A tyrosine, the second of two neighbors in a helix, lay within the site that a nanobody was modelled to bind on a putative phage related protein from Selenomonas ruminantium. Every structure and outcome described here was computed, and none was measured.

Target sequence: MQYQNRWHREHRRVNLKPVHDRIRQLRLGLMLHSYIYYKLGKSIISDAKWDDRARELVRLQKKFPSVAKKVRFAKLYQDFDGSTGFHLAGEVDAAMIRKAHFLLAIEKEFSK

Starting nanobody, numbered sequentially rather than by an antibody scheme: EVQLVESGGGLVQTGDSLRLSCAASGSLFDVREMAWFRQAPGKQRELVARVLKSGYLYYADFAKVRFTISRDTAKQTVYLQMSSLRPEDTAVYYCAVSAGGEEYWGQGTQVTVSS

Predicted starting complex, target first:
């Protein structure tokens, strides 16, 4: 009893930070690339890659709903089913807008 | 002002086919996406299908087998061919277009499928 309690305390730490960080990364990226596509009329990642990332986010939000509620933009993504980023493009902030233009400048440089 | 006009809805029977059309009334600049959504009574609006500027297609799971989205970019028109219609396909169908950083929606066309 006492021996078993000590063992469980030492091994029962579940680290959800990687899940938290991945959900955050996916949410920000989907918003960023939706802004680039719909508002700026450009494309950095393929349509298929955007779709794959959207599907991954939906799976993670279903698997870890308590984590998803705590990550930034939870309200924006609460009904997100991965089908479209149409509504995401208008929700970017000034920092994301600056990053979008930076990524486009880098992409243009490497495309000649 | 550009307006989207849907047509082709109506009352049909289970197993029938319908073809929906949606055309822009004016010139659209830089069309990035054309799409069909639907909304059944008491339900949230849901994506049916979309086509991106590249030609990339997306279908909702319920639509993959029975529905086909297509477009005529010269006519600024998007189509939805619906086959093997079922009562659960009963909804108002909306077209949507993203162009020039703007979002356009049609007024919707009713599709009713009787058993």
């Amino acid at each position: 009893m006492q021996y078993q309690n000590r063992w469980h305390r030492e091994h029962r730490r579940v680290n959800l930070k990687p899940v938290h960080d991945r959900i955050r990364q996916l949410r920000l990226g989907l918003m960023l690339h939706s802004y680039i596509y719909y508002k700026l009329g450009k494309s950095i990642i393929s349509d298929a890659k955007w779709d794959d990332r959207a599907r991954e986010l939906v799976r993670l939000q279903k698997k870890f709903p308590s984590v998803a509620k705590k990550v930034r933009f939870a309200k924006l993504y609460q009904d997100f089913d991965g089908s479209t980023g149409f509504h995401l493009a208008g929700e970017v902030d000034a920092a994301m807008i600056r990053k979008a233009h930076f990524l486009l400048a880098i992409e243009k440089e490497f495309s000649k | 002002e550009v307006q989207l006009v849907e047509s082709g809805g109506g009352l049909v029977q289970t197993g029938d086919s319908l073809r929906l059309s949606c055309a822009a009334s004016g010139s659209l600049f830089d069309v990035r996406e054309m799409a069909w959504f639907r909304q059944a009574p008491g339900k949230q609006r849901e994506l049916v299908a979309r086509v991106l500027k590249s030609g990339y297609l997306y279908y909702a799971d319920f639509a993959k087998v029975r529905f086909t989205i297509s477009r005529d970019t010269a006519k600024q028109t998007v189509y939805l061919q619906m086959s093997s219609l079922r009562p659960e396909d009963t909804a108002v169908y909306y077209c949507a277009v993203s162009a020039g950083g703007e979002e356009y929606w049609g007024q919707g066309t009713q599709v009713t499928v009787s058993s």

The change Y56R, in the binder's CDR2, was predicted to be deleterious. The tyrosine had rested against target D47, A48 and D51 and hydrogen-bonded to D51. Arginine might have seemed suited to this acidic patch, but it yielded no reliable model of the complex, leaving the cause unclear.

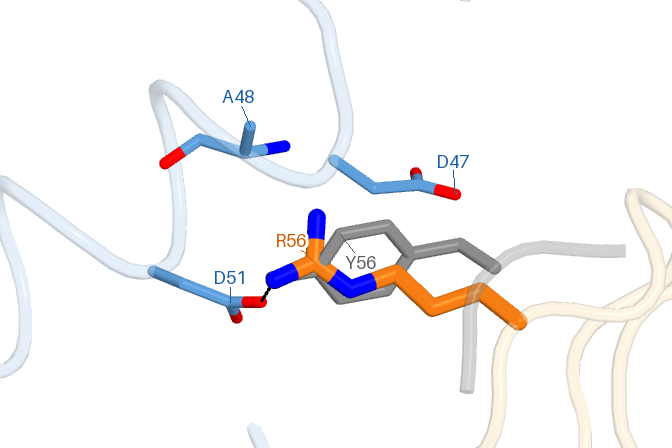
Y56R beside target D47, A48 and D51, with the old side chain gray, the new one orange and target residues blue. In every panel, a dashed line is a polar contact in that particular model; some don't hold up in repeat predictions, and the text doesn't count them.

With G101I in CDR3, predicted binding was much weaker. The glycine backbone had hydrogen-bonded to target K39, and the variant could not be placed with confidence. A branched side chain may have crowded the loop or restricted its shape.

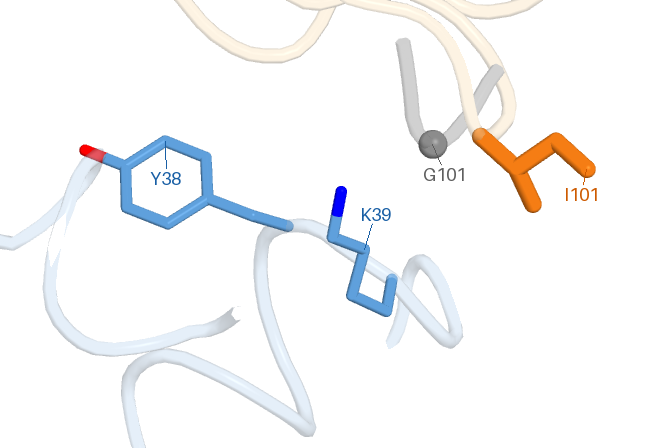
G101I with target Y38 and K39.

R32D, in CDR1, was strongly disfavored by the calculation. Arginine had lain against target Y37 and G41, hydrogen-bonding to the G41 backbone and, through its own backbone, to Y37. No dependable binding mode emerged for aspartate, which probably lacked the reach and hydrogen-bond donors to substitute.

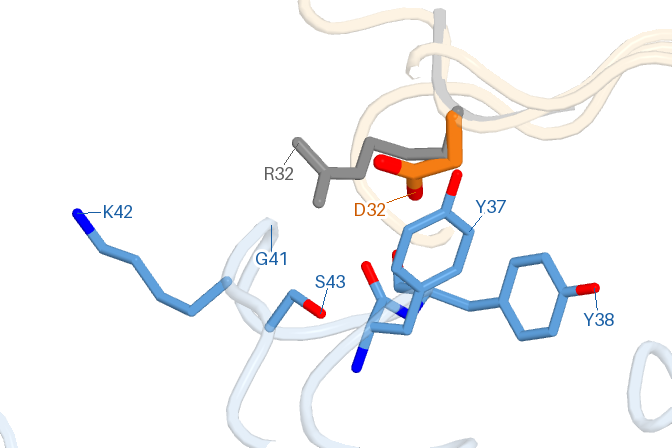
R32D, superimposed on the earlier design's pose, near target Y37 and G41.

A96Y, in CDR3, reduced predicted binding. Alanine had made no consistent contact with the target, and the variant's placement was uncertain, so the contacts offered no explanation. The starting sequence remained the working design.

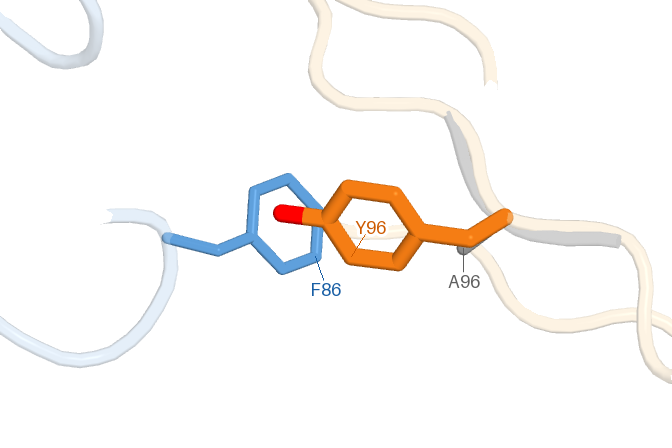
A96Y, superimposed on the earlier design's pose, near target F86.

Y58N, in CDR2, improved predicted binding and entered the working design. Asparagine kept the contact with target S83 and added a hydrogen bond to target D51. Binder E33, L47 and R50 gained contacts with target F86, T84 and Y38, respectively, and together these gains apparently outweighed the loss of the bond from binder G101 to target K39.

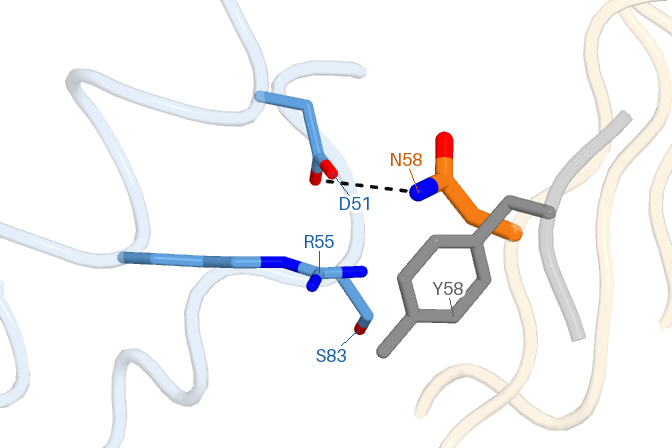
Y58N with target D51, R55 and S83.

S54R, also in CDR2, was predicted to be beneficial and was retained. Serine's hydrogen bond to target D47 disappeared, and arginine only grazed target S43. Binder R50, however, gained a salt bridge to target D51. The benefit may have been indirect, or may have reflected added positive charge near an acidic surface.

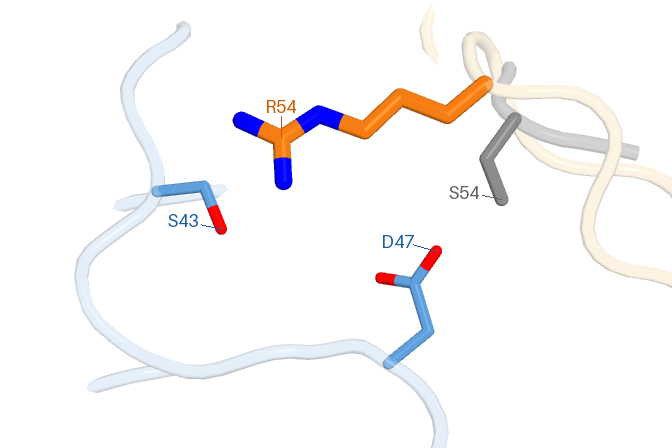
S54R with target S43 and D47.

M34L+Y56S+N58Y+E103R, spanning all three CDRs, gave stronger predicted binding and became the working design. Binder S56 preserved the contact with target D47 and the hydrogen bond to D51. The restored Y58 gave up asparagine's bond to D51 for one to the target D81 backbone, and lay along target G82 and S83. Binder position 103 still touched target F86, while position 34 made no steady contact. Elsewhere, binder E33 gained a hydrogen bond to target T84, and binder Q44 lost one to target D79. No single change could be credited.

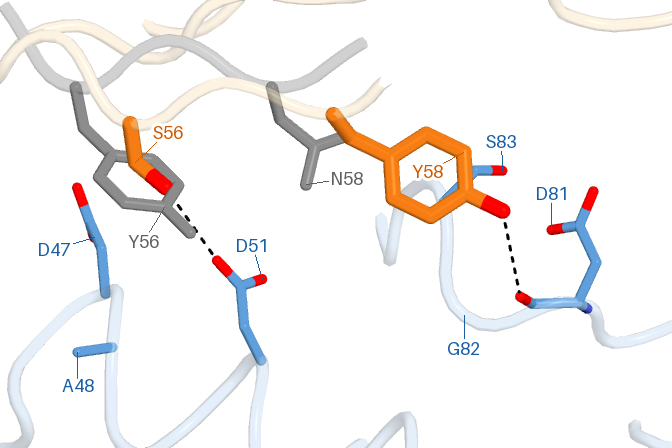
Y56S and N58Y with target D47, D51 and D81 to S83.

The calculation favored L52W, in CDR2, which was carried forward. Leucine had touched only target D47, whereas tryptophan spread across target Y37, D47, W50 and D51 and hydrogen-bonded to Y38. The broad indole ring, with its NH donor, appeared well matched to this partly aromatic, partly polar surface. Binder R54 also acquired a salt bridge to target D47.

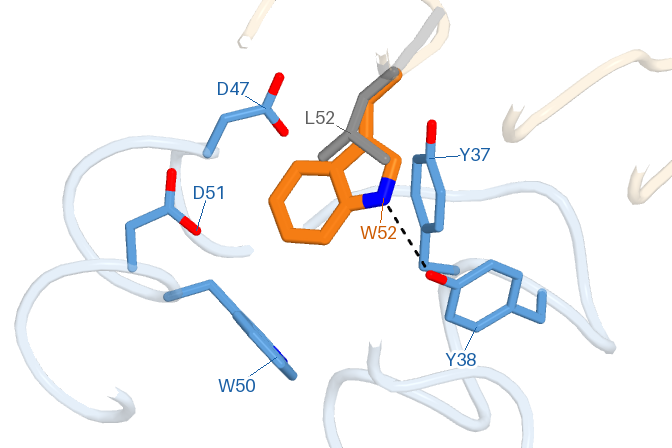
L52W among target Y37, Y38, D47, W50 and D51.

S56D, in the same loop, was predicted to be highly damaging. Serine had sat against target D47 and hydrogen-bonded to D51. The variant gave no trustworthy complex, but repulsion between the new carboxylate and those aspartates was a plausible cause.

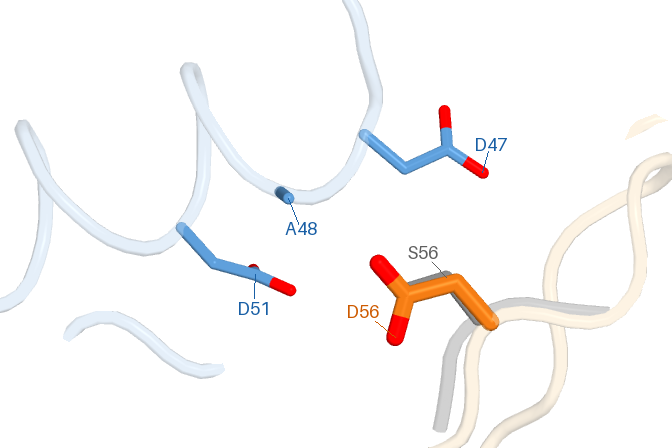
S56D with target D47, A48 and D51.

For R32Q+R50K+W52H+R54H, in CDR1 and CDR2, predicted binding was greatly reduced. The nanobody shifted, and the salt bridges from binder positions 50 and 54 to target D51 and D47 vanished. Binder H52 retained only the D47 contact, and Q32 no longer reached target G41. Broadly similar side chains thus failed to reproduce the interface, although their separate costs could not be resolved.

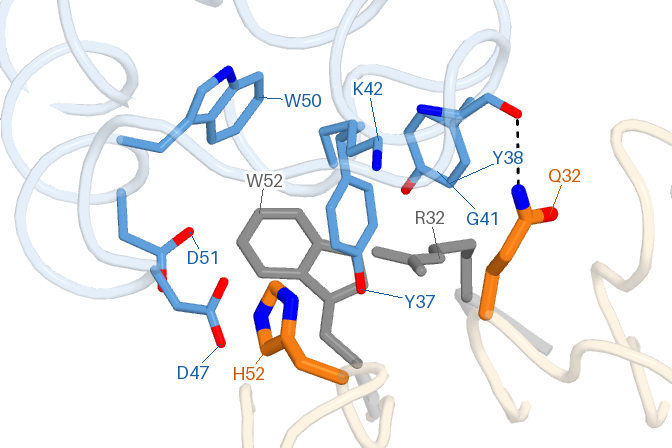
W52H and R32Q with target Y37, Y38, G41, D47, W50 and D51.

G101W, in CDR3, made predicted binding much weaker. Tryptophan leaned on target K39 but lacked the backbone hydrogen bond to it, which the working design had regained. Binder R32 also lost its bond to target G41, and binder W52 and S98 lost contact with target D51 and Y38, respectively. As with isoleucine, bulk here seemed to disturb the fit.

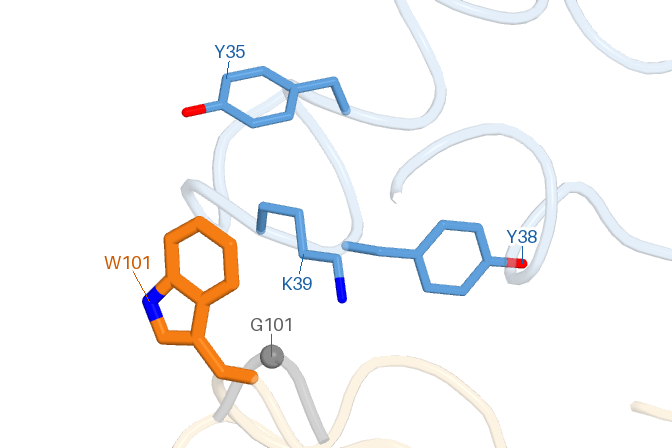
G101W with target Y35, Y38 and K39.

The design carrying W52F+K53S+Y58W+S98G, in CDR2 and CDR3, was strongly disfavored by the calculation. Binder F52 covered less of the site and could not hydrogen-bond to target Y38, W58 lost the bond to target D81, and G98 gave up contact with target Y38 and F86. An added hydrogen bond from binder S53 to target Y37 evidently did not compensate, though no one change could be blamed.

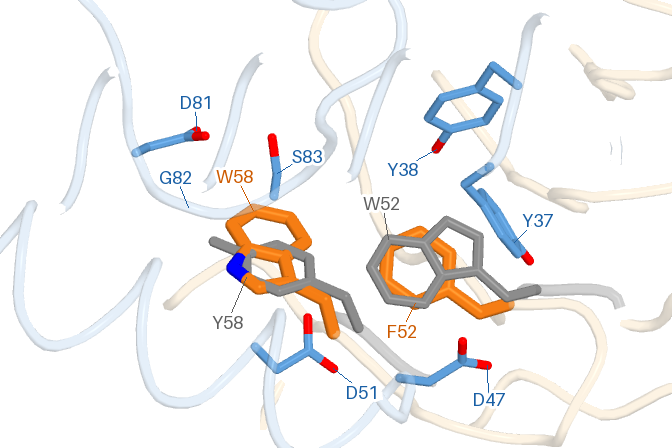
W52F and Y58W with target Y37, Y38, D47, D81 and S83.

A99Y, in CDR3, was predicted to be roughly neutral and was not adopted. Neither residue engaged the target consistently, which probably explained why the larger ring made little difference.

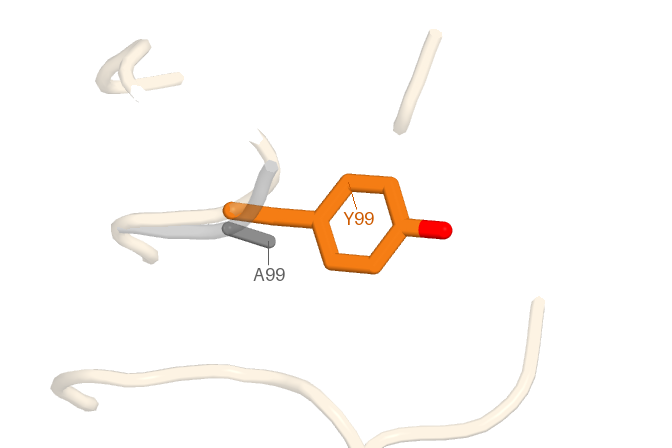
A99Y, with no target residue near enough to be drawn.

R32G, in CDR1, sharply reduced predicted binding. Glycine preserved the backbone hydrogen bond to target Y37 but lost the packing against Y37 and G41 and the bond to G41. Binder L47 and Y58 lost contacts too. Together with R32D, this suggested that the arginine side chain itself mattered, beyond the mere absence of negative charge.

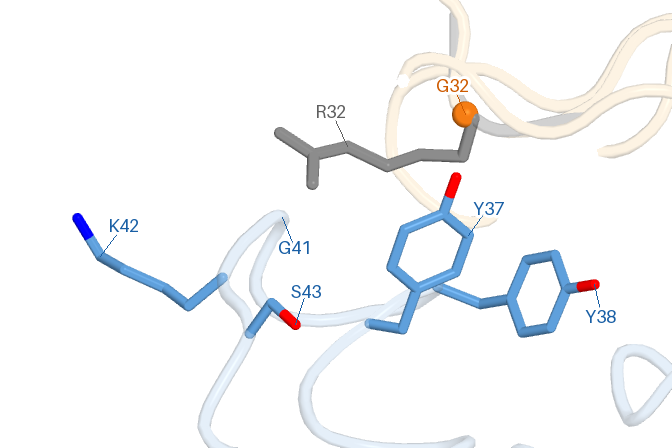
R32G with target Y37, Y38 and G41 to S43.

R54S+S56R+Y58R+R103E, in CDR2 and CDR3, was predicted to be severely deleterious. Binder R56 formed a salt bridge to target D51, but both new arginines lay close to the positive charge of target R55. The salt bridge to target D47 became a simple hydrogen bond, and the bond to target D81 was lost. Repulsion may have contributed, as it might have with Y56R, but its effect was not isolated.

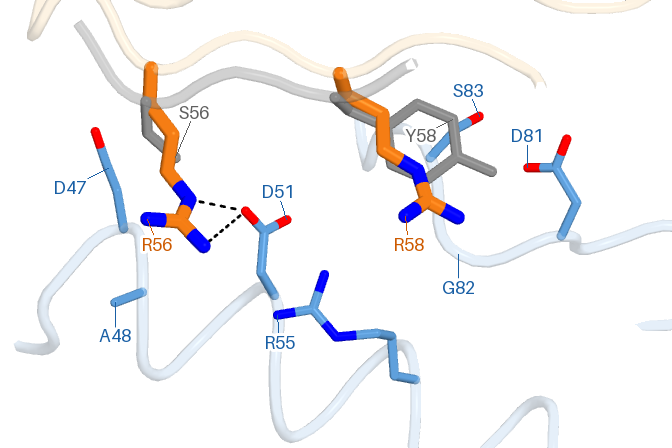
Y58R and S56R with target D47, D51, R55, D81 and S83.

With E102H, in CDR3, predicted binding was essentially unchanged, and the working design was kept. Both side chains merely brushed target F86, so their chemistry probably mattered little.

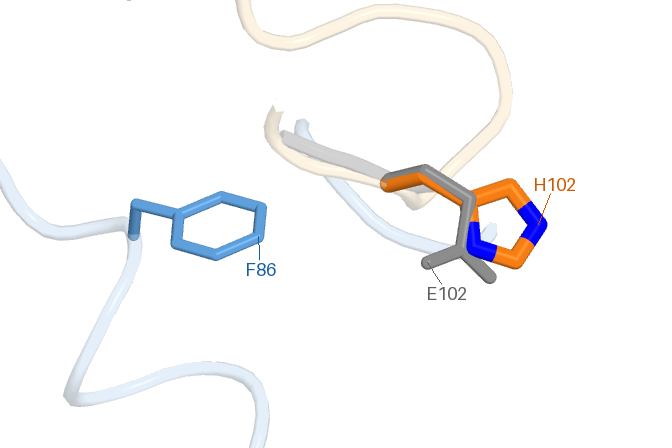
E102H near target F86.

The best design overall was M34L+L52W+S54R+Y56S+E103R, with position 58 back at tyrosine. Its interface was modelled with confidence, and its predicted binding was far stronger than that of the starting nanobody.

Final sequence: EVQLVESGGGLVQTGDSLRLSCAASGSLFDVRELAWFRQAPGKQRELVARVWKRGSLYYADFAKVRFTISRDTAKQTVYLQMSSLRPEDTAVYYCAVSAGGERYWGQGTQVTVSS

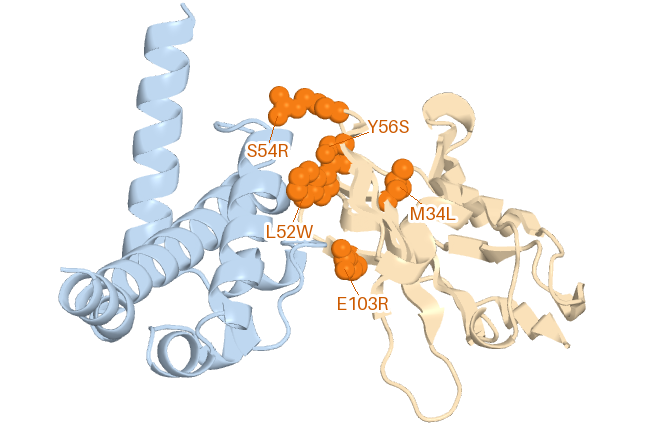
The final complex, with the target pale blue, the binder pale orange and side chains that differ from the start as orange spheres.

Against this target, the predictions favored a large aromatic hydrogen-bond donor, tryptophan, at binder position 52, facing target Y37, Y38 and W50, and a long arginine at 32 reaching across target Y37 to G41. Target D47 and D51 were best met by binder arginines at 50 and 54 with a neutral hydroxyl at 56. In the favored complex, binder E33 hydrogen-bonded to target Y38 and T84, binder L47 and Y58 covered the loop around target S83, and binder S98 and R103 met target F86. Position 58 also accepted asparagine.

The predictions argued against shortening binder R32, placing either aspartate or arginine at 56, and adding bulk at A96 or at G101, whose backbone bonded to target K39. Positive charge appeared useful beside the target's aspartates but risky near its R55, while the changes tried at binder positions 99 and 102 offered little.